A nanobody against CutA, one mutation at a time

The target is CutA, a small bacterial divalent-cation tolerance protein. The site is a patch where stretches of helix meet neighboring loops, and the binder is a nanobody of 113 residues. Structures and outcomes here are all computational predictions, and none has been tested at the bench.

Target sequence: MDPLIVFCNFPDAASASTAAEAVVAAQLAACVNILPESSSVYRWEGKVVREREVPVLIKTTSDRYTALEARLRELNPAQVPEIIAVPVWSGLPAYLQWLAGSTRPVEKP

Starting nanobody sequence: EVQLVESGGGVVQPGGSLRLSCVASRIRVGTNVMAWYRQTPGNQRDWLATIYPGGYLKYADSVKGRFTVSRDNAKNTVYLQMNSLRPEDTALYYCRDVVYDYWGQGTLVTVSS

This is the structural model for those sequences.
């Protein structure tokens, strides 16, 4: 399993906070950084649109990504939410060990 | 520990209206992702509508324009207002806490002439 940073945008801080708590509690992510509101500029249905969004940075592992993506799709109000991942090239060994341990699947009761 | 209790189902004529309620305990509906589903015998539960913490709403195409989801945070309750009901809307209606994946027991809606 490899460490990942997953990028996702939410339309507001309340939705971002709820999703962040849900995925950390489920051990689908070790940590979620909820960033200040930003402006997104993109093309949608033939027009350039501008939206205000709340970006999040999600620290997880490759073995959890598919489950994380599915949950983010349920928790994000956007029709096509931005969910993309990049591999972590290097990091503090103790932090990466903590990240890996924090994303182990939990058995359902 | 989380409990969701649906109510407001009943028998109604085609073209009629009903308002379903879902009272939650041990979670706050205003900071959760809450959704409505329905199920007919022998079929999977169909998603109908979702209300998000920021107030954003989503609807399935089959109910858009006829159903409205809303909430009252002070009463910790989510509502589904159903208008222009059709016989094919007959189903058991469920409230779901999407974050914790809890379901209510359902409330039956029967639309019959």

Numbering is sequential along each chain and follows no antibody scheme. The target's helices contribute residues such as Ala14, Thr18, Arg71, Glu74 and Leu75, and its loops contribute Pro11, Asp12 and Asn76 through Gln79. The nanobody uses all three of its binding loops, CDR1, CDR2 and CDR3. Each mutation is made in the nanobody and judged against the working design, meaning the best so far, which at first is the starting sequence.

We begin with Tyr52Trp in CDR2, where the tyrosine rests against the target's Leu75, Asn76 and Pro77. For this variant, the interface is predicted to bind worse. Tryptophan keeps those neighbors and adds a hydrogen bond to the backbone of Leu75, but the binder's Lys58 loses touch with Pro77. In this setting, the larger ring may fit only at a neighbor's expense.

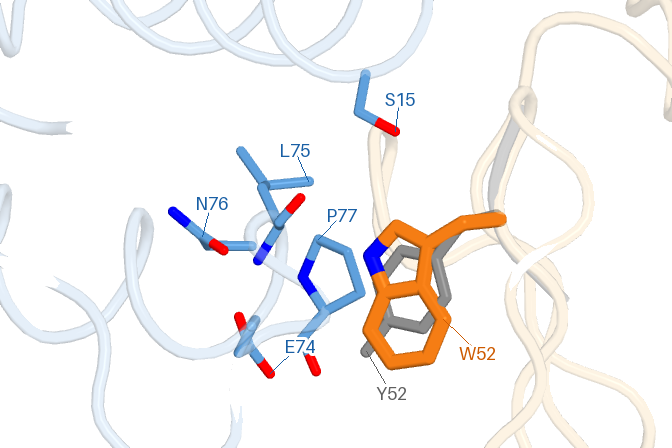
Tyr52Trp near the target's Leu75, Asn76 and Pro77, with the old side chain gray, the new one orange and target residues blue. Throughout, dashed lines are the polar contacts of just the one model drawn; a bond that most other predictions lack is treated as absent in the text.

Asn32Asp changes a CDR1 residue that only grazes the target's Thr18. Given this mutation, the variant is expected to roughly equal the working design. The aspartate finds no lasting partner, so its charge probably matters little here.

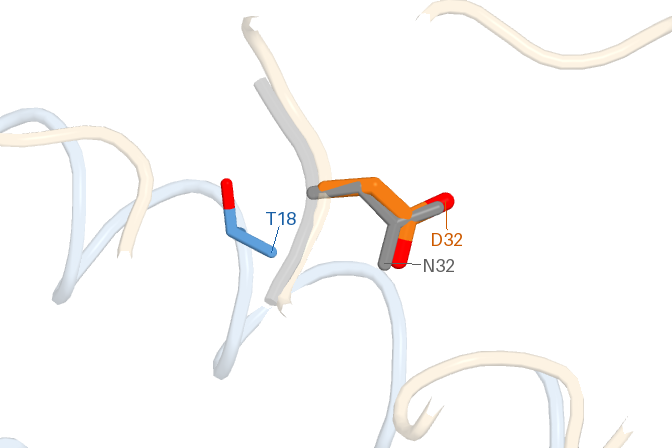
Asn32Asp beside the target's Thr18.

Now consider Tyr52Glu, which replaces the ring lying on the target's Leu75, Asn76 and Pro77 with an acid. It is predicted to hurt binding badly. The complex can no longer be modelled with confidence, so there are no new contacts to read. A plausible cause is the cost of stripping water from a charge to place it on a largely nonpolar surface.

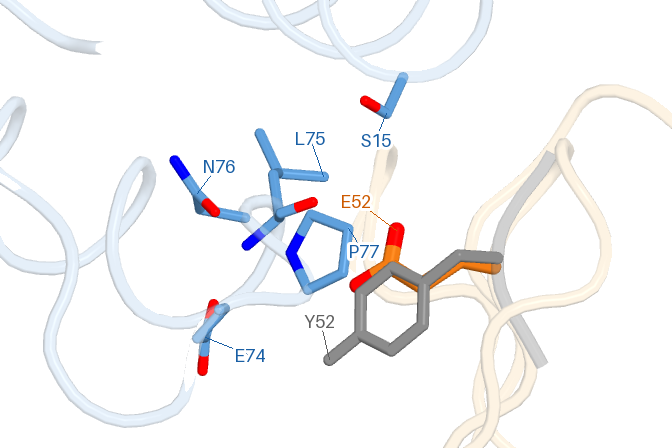
Tyr52Glu with the target's Glu74 through Pro77.

Thr31Asn alters a CDR1 residue whose backbone hydrogen-bonds to the target's Thr18. The variant's predicted affinity is about the same. Asparagine keeps that bond, as one might expect when the main chain makes it. The binder's Tyr52 also gains a hydrogen bond to the backbone of Glu74, without evident benefit.

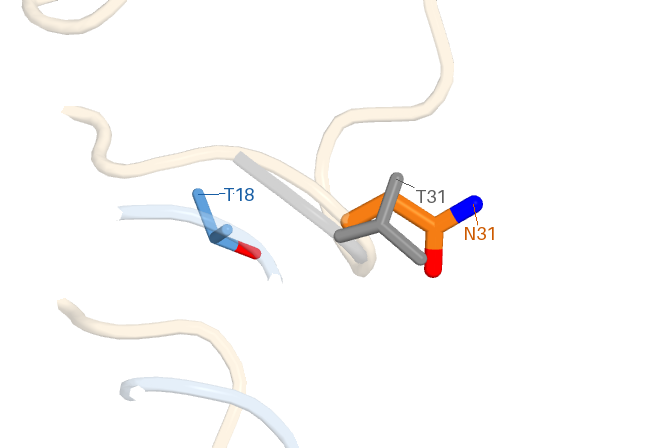
Thr31Asn beside the target's Thr18.

Tyr52Leu puts a branched hydrocarbon where the ring meets the target's Leu75, Asn76 and Pro77. With it, the modelled association deteriorates. Leucine touches the same residues, and the binder's Tyr56 and Lys58 gain hydrogen bonds, but Thr31 loses its bond to Thr18 and Pro53 leaves Ala14. Being hydrophobic seems insufficient without a broad, flat face. None of the mutations so far is kept.

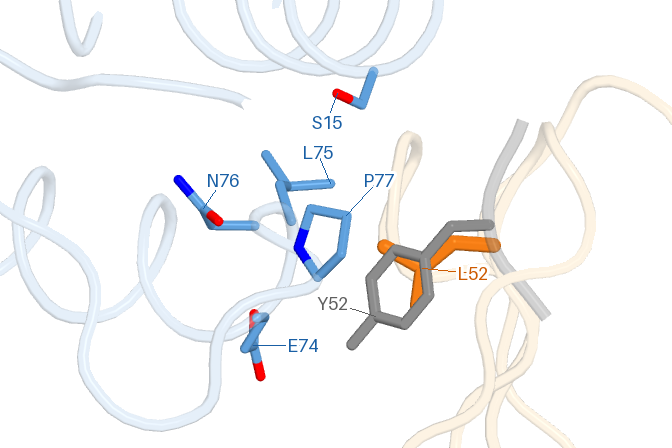
Tyr52Leu with the target's Glu74 through Pro77.

Gly54Lys adds a long, positive side chain in CDR2, where glycine only brushes the target's Asp12, Ala14 and Ser15. For this variant, the interface is predicted to bind better, and it becomes the working design. The lysine lies against Asp12, and the opposite charges likely help. The wider interface shifts too. The binder's Tyr52 and Lys58 gain hydrogen bonds to the backbones of Glu74 and Arg73, respectively, and Val99 reaches Thr18, while Thr31, Val33 and Pro53 lose their holds on Thr18, Leu75 and Ala14.

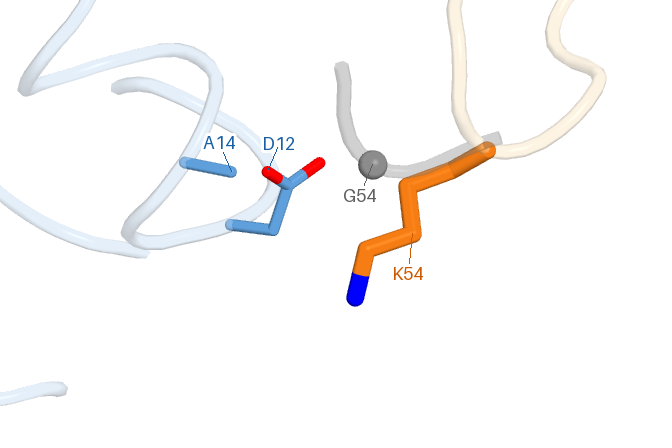
Gly54Lys near the target's Asp12 and Ala14.

Val98Thr takes us to CDR3, where the valine sits against the target's Glu74 and hydrogen-bonds through its backbone to Arg71. Given this mutation, the variant is expected to fall short of the working design. Threonine keeps both contacts, so they do not explain the loss. It has nearly valine's shape, with a hydroxyl replacing a methyl, which suggests that the spot prefers a nonpolar group.

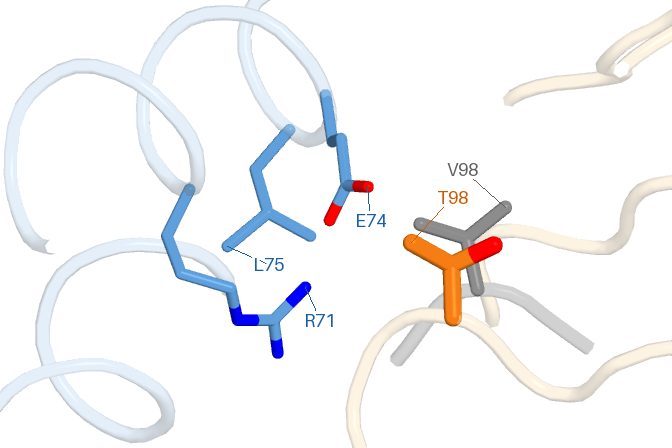
Val98Thr with the target's Arg71, Glu74 and Leu75.

Next comes Asn32Pro, at a CDR1 position that now has no persistent contact with the target. It is predicted to leave binding essentially unchanged and is not kept. Proline skims Thr18, while the binder's Val99 slips away from that residue. Tolerating both an acid and a rigid proline suggests that position 32 contributes little.

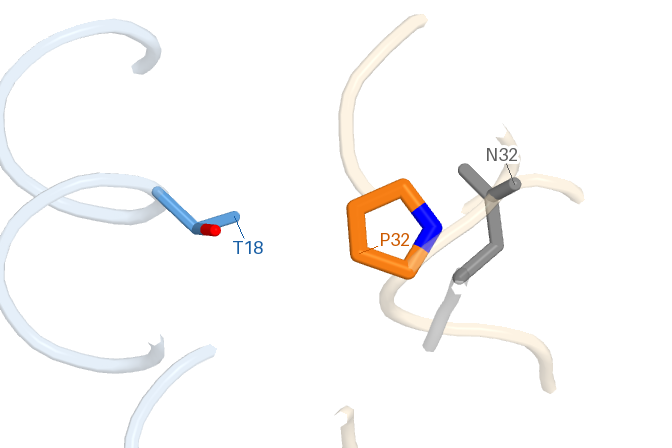
Asn32Pro beside the target's Thr18.

Val98Glu brings a negative charge to the residue that contacts the target's Arg71 and Glu74. The variant's predicted affinity drops steeply, and no reliable binding arrangement emerges. Although Arg71 might look like a partner, the longer, charged side chain may fit poorly where valine sat, and Glu74 could repel it.

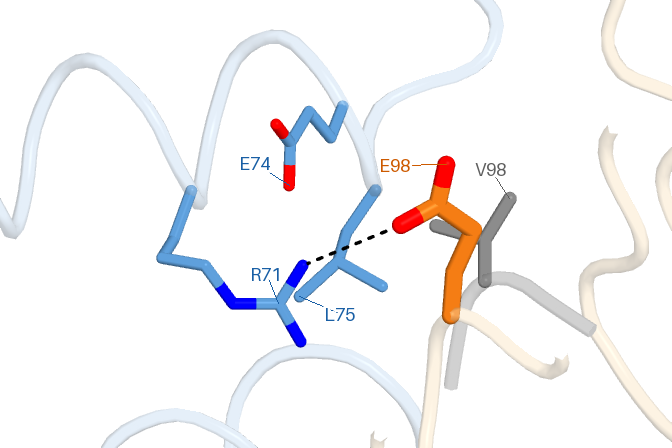
Val98Glu with the target's Arg71, Glu74 and Leu75.

Tyr56Val shrinks a CDR2 residue whose ring touches the target's Pro11 and Pro77. With it, the modelled association weakens. Valine keeps Pro77 but loses Pro11. Aromatic rings stack well against prolines, and valine is probably too short to span the two loops.

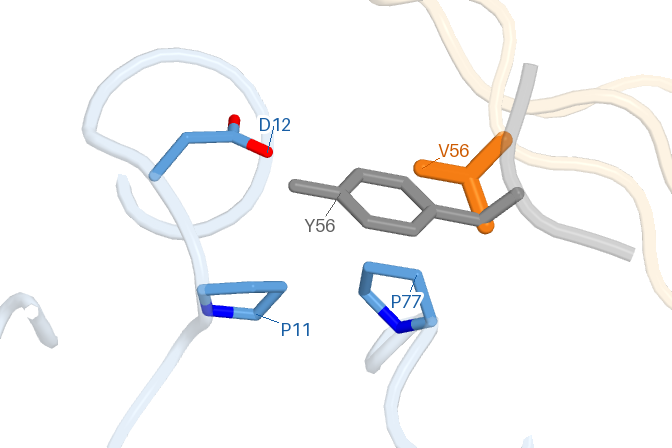
Tyr56Val with the target's Pro11, Asp12 and Pro77.

Tyr52Arg replaces a tyrosine that, in the working design, covers the target's Leu75, Asn76 and Pro77 and hydrogen-bonds to the backbones of Glu74 and Asn76. For this variant, the interface is predicted to bind far worse, and its placement is uncertain. Arginine fares as poorly as glutamate did, so the trouble seems to be charge of either sign.

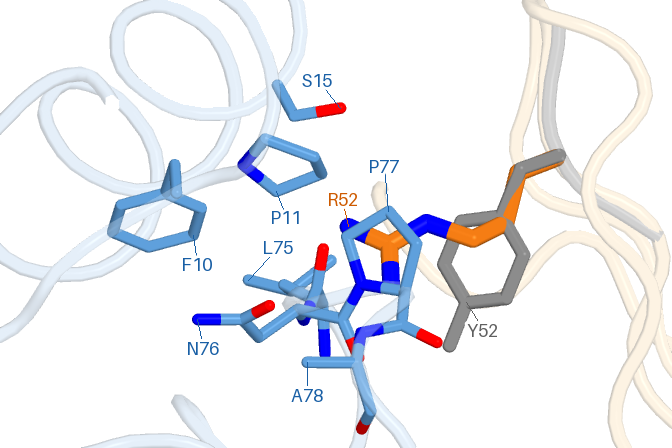
Tyr52Arg laid onto the earlier design's pose, near the target's Pro11, Leu75, Asn76 and Pro77.

Tyr52Met offers a flexible, nonpolar chain in place of the same ring and its hydrogen bonds. Given this mutation, the variant is expected to trail the working design. Methionine still touches the target's Leu75, Asn76 and Pro77, but the hydrogen bonds disappear and the binder's Val99 loses Thr18. Like leucine, it appears to be only a partial substitute for an aromatic ring.

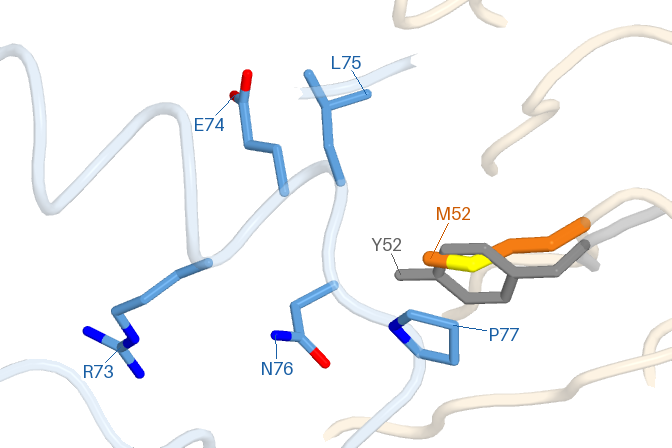
Tyr52Met with the target's Arg73 through Pro77.

Turn now to Val98Lys, which puts a positive charge where valine contacts the target's Arg71 and Glu74. It is predicted to damage binding severely, leaving no trustworthy model of the complex. Pairing with Glu74 looks attractive on paper, but Arg71 and the binder's own Arg96 are nearby positive charges. As both lysine and glutamate fare badly, a long, charged side chain probably does not suit this spot.

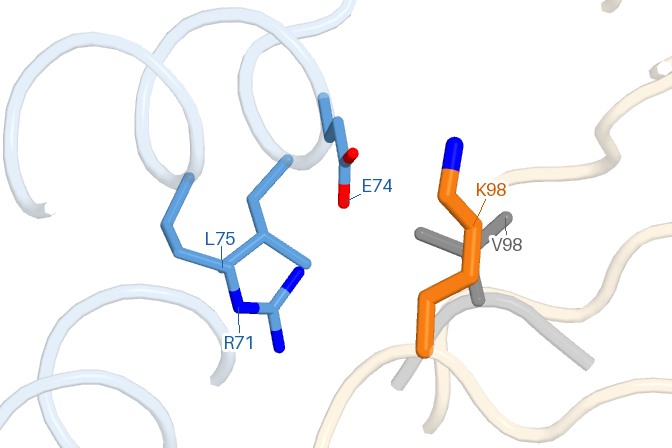
Val98Lys with the target's Arg71, Glu74 and Leu75.

Val33Ile lengthens by one carbon a CDR1 residue that now makes only glancing contact with the target's Glu74. The variant's predicted affinity increases, and the working design now carries Val33Ile/Gly54Lys. Isoleucine reaches Leu75, restoring a contact that valine had at the start, although the binder's Val99 loses Thr18. The extra carbon likely fills a small nonpolar gap.

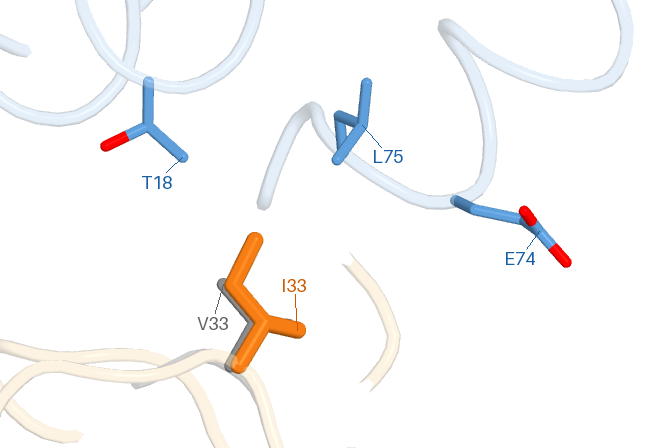
Val33Ile with the target's Thr18, Glu74 and Leu75.

Tyr52Val shortens the side chain that lies across the target's Leu75, Asn76 and Pro77 and hydrogen-bonds to the backbone of Glu74. With it, the modelled association deteriorates sharply. Valine reaches only Pro77, and the binder's Val99 returning to Thr18 does not compensate. Leucine and methionine covered more of the patch and cost less, which suggests that reach matters here.

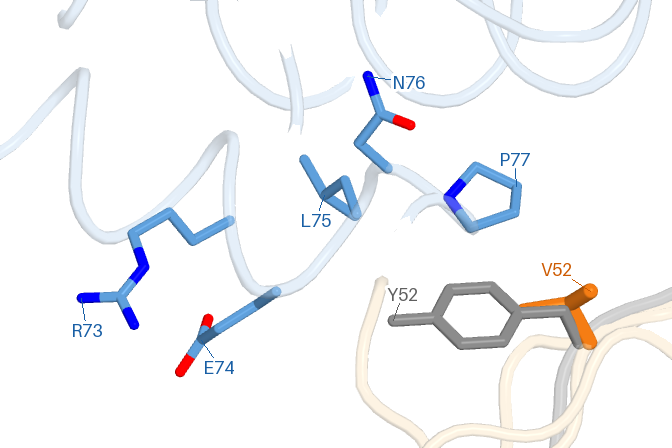
Tyr52Val with the target's Arg73 through Pro77.

Tyr52Trp is now made alongside Ile33 and Lys54, replacing the tyrosine that covers the target's Leu75, Asn76 and Pro77 and bonds to the backbone of Glu74. For this variant, the interface is predicted to bind better, and the mutation joins the working design. As before, tryptophan covers the patch and hydrogen-bonds to the backbone of Leu75. This time the binder's Lys58 stays on Pro77, and Tyr56 gains both packing and a hydrogen bond with Asp12, though Ile33 loses Leu75. The earlier mutations may have settled the loops so that the larger ring fits, but we cannot tell whether one or both are needed. A mutation's effect can reverse when its surroundings change.

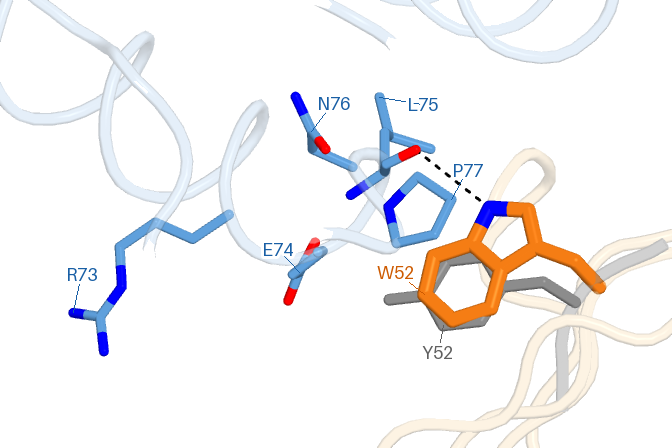
Tyr52Trp with the target's Arg73 through Pro77.

Val98Trp places a bulky ring at the CDR3 position that contacts the target's Arg71 and Glu74. Given this mutation, the variant is expected to fall far below the working design, and it cannot be placed on the target with confidence. Tryptophan is largely nonpolar, so size is the likely problem. Together, the variants at 98 suggest a tight space suited to something small and nonpolar.

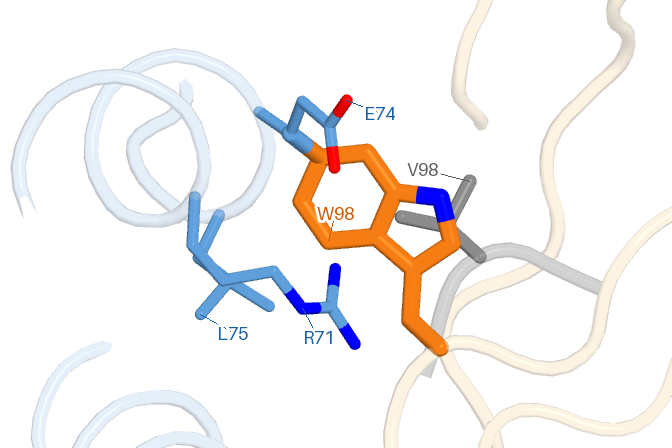
Val98Trp with the target's Arg71, Glu74 and Leu75.

Consider Lys58Trp in CDR2, where the lysine lies along the target's Pro77 and hydrogen-bonds to the backbones of Arg73, Asn76 and Ala78. It is predicted to hurt binding greatly. Tryptophan gives up these contacts and leans on Gln79 instead. The binder's Ile33 regains Leu75, but Lys54 loses the salt bridge it has with Asp12 in the working design. Lysine's flexible chain and amino tip can serve several backbone carbonyls at once, which a rigid ring presumably cannot.

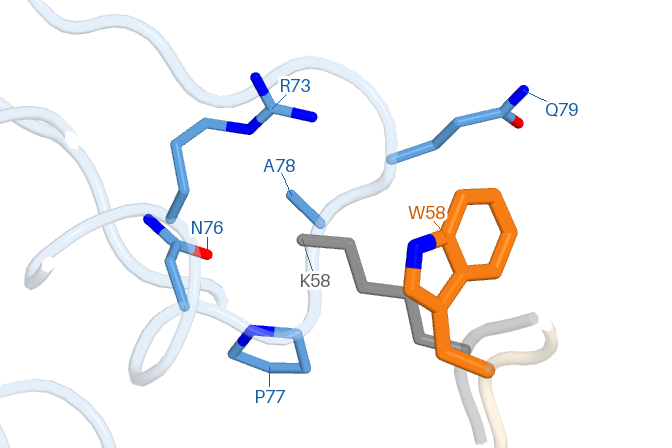
Lys58Trp with the target's Arg73 and Asn76 through Gln79.

Trp52Lys exchanges the ring that covers the target's Leu75, Asn76 and Pro77, and bonds to the backbone of Leu75, for a charged chain. The variant's predicted affinity falls dramatically, with no dependable model of the complex. As with glutamate and arginine, losing the ring and burying a charge is the likely cause.

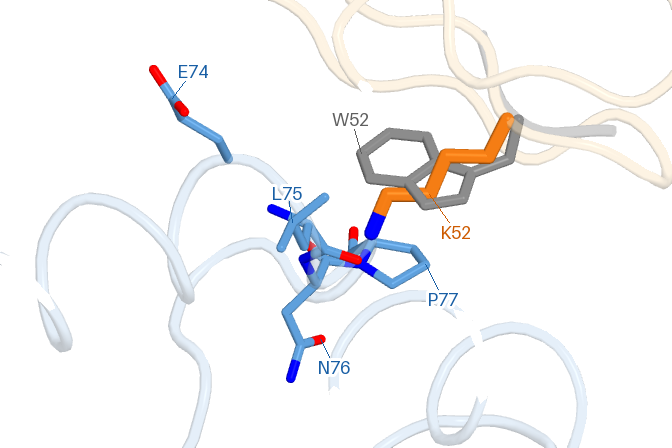
Trp52Lys laid onto the earlier design's pose, with the target's Glu74 through Pro77.

The best design overall is Val33Ile/Tyr52Trp/Gly54Lys. It is predicted to bind far better than the starting nanobody, and its interface is modelled with confidence.

Final nanobody sequence: EVQLVESGGGVVQPGGSLRLSCVASRIRVGTNIMAWYRQTPGNQRDWLATIWPKGYLKYADSVKGRFTVSRDNAKNTVYLQMNSLRPEDTALYYCRDVVYDYWGQGTLVTVSS

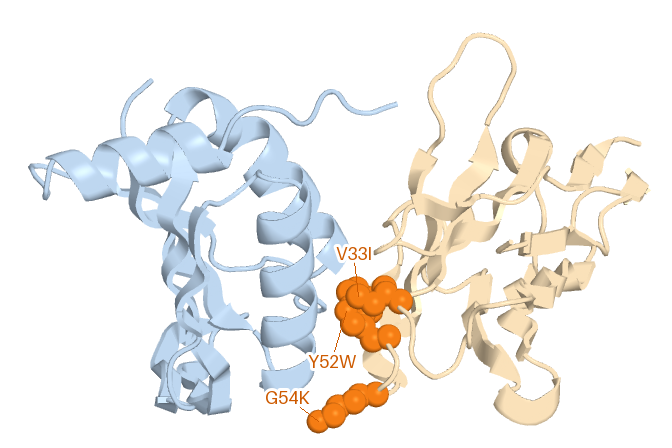
The whole final complex, with the target pale blue, the binder pale orange and the side chains that differ from the start as orange spheres.

For this target, the predictions favor an interface carried mainly by CDR2. Binder position 52 wants a large aromatic ring over the target's Leu75, Asn76 and Pro77, with tryptophan preferred once Ile33 and Lys54 are present. Lysine at 54 pairs with Asp12, tyrosine at 56 spans Pro11, Asp12 and Pro77, and lysine at 58 hydrogen-bonds to the backbones of Arg73, Asn76 and Ala78.

In CDR3, the small, nonpolar Val98 is favored against the target's Glu74, and its backbone and that of Val99 bond to Arg71. The binder's Arg96 forms a salt bridge with Glu74 despite lying near the like-charged Arg71, though it was never varied. In CDR1, isoleucine is favored at 33, even if its contact with Leu75 does not persist, while 31 and 32 seem indifferent to the changes tried. The predictions argue against charged or aliphatic side chains at 52, shrinking 56 to valine, a bulky ring at 58, and anything polar, charged or large at 98.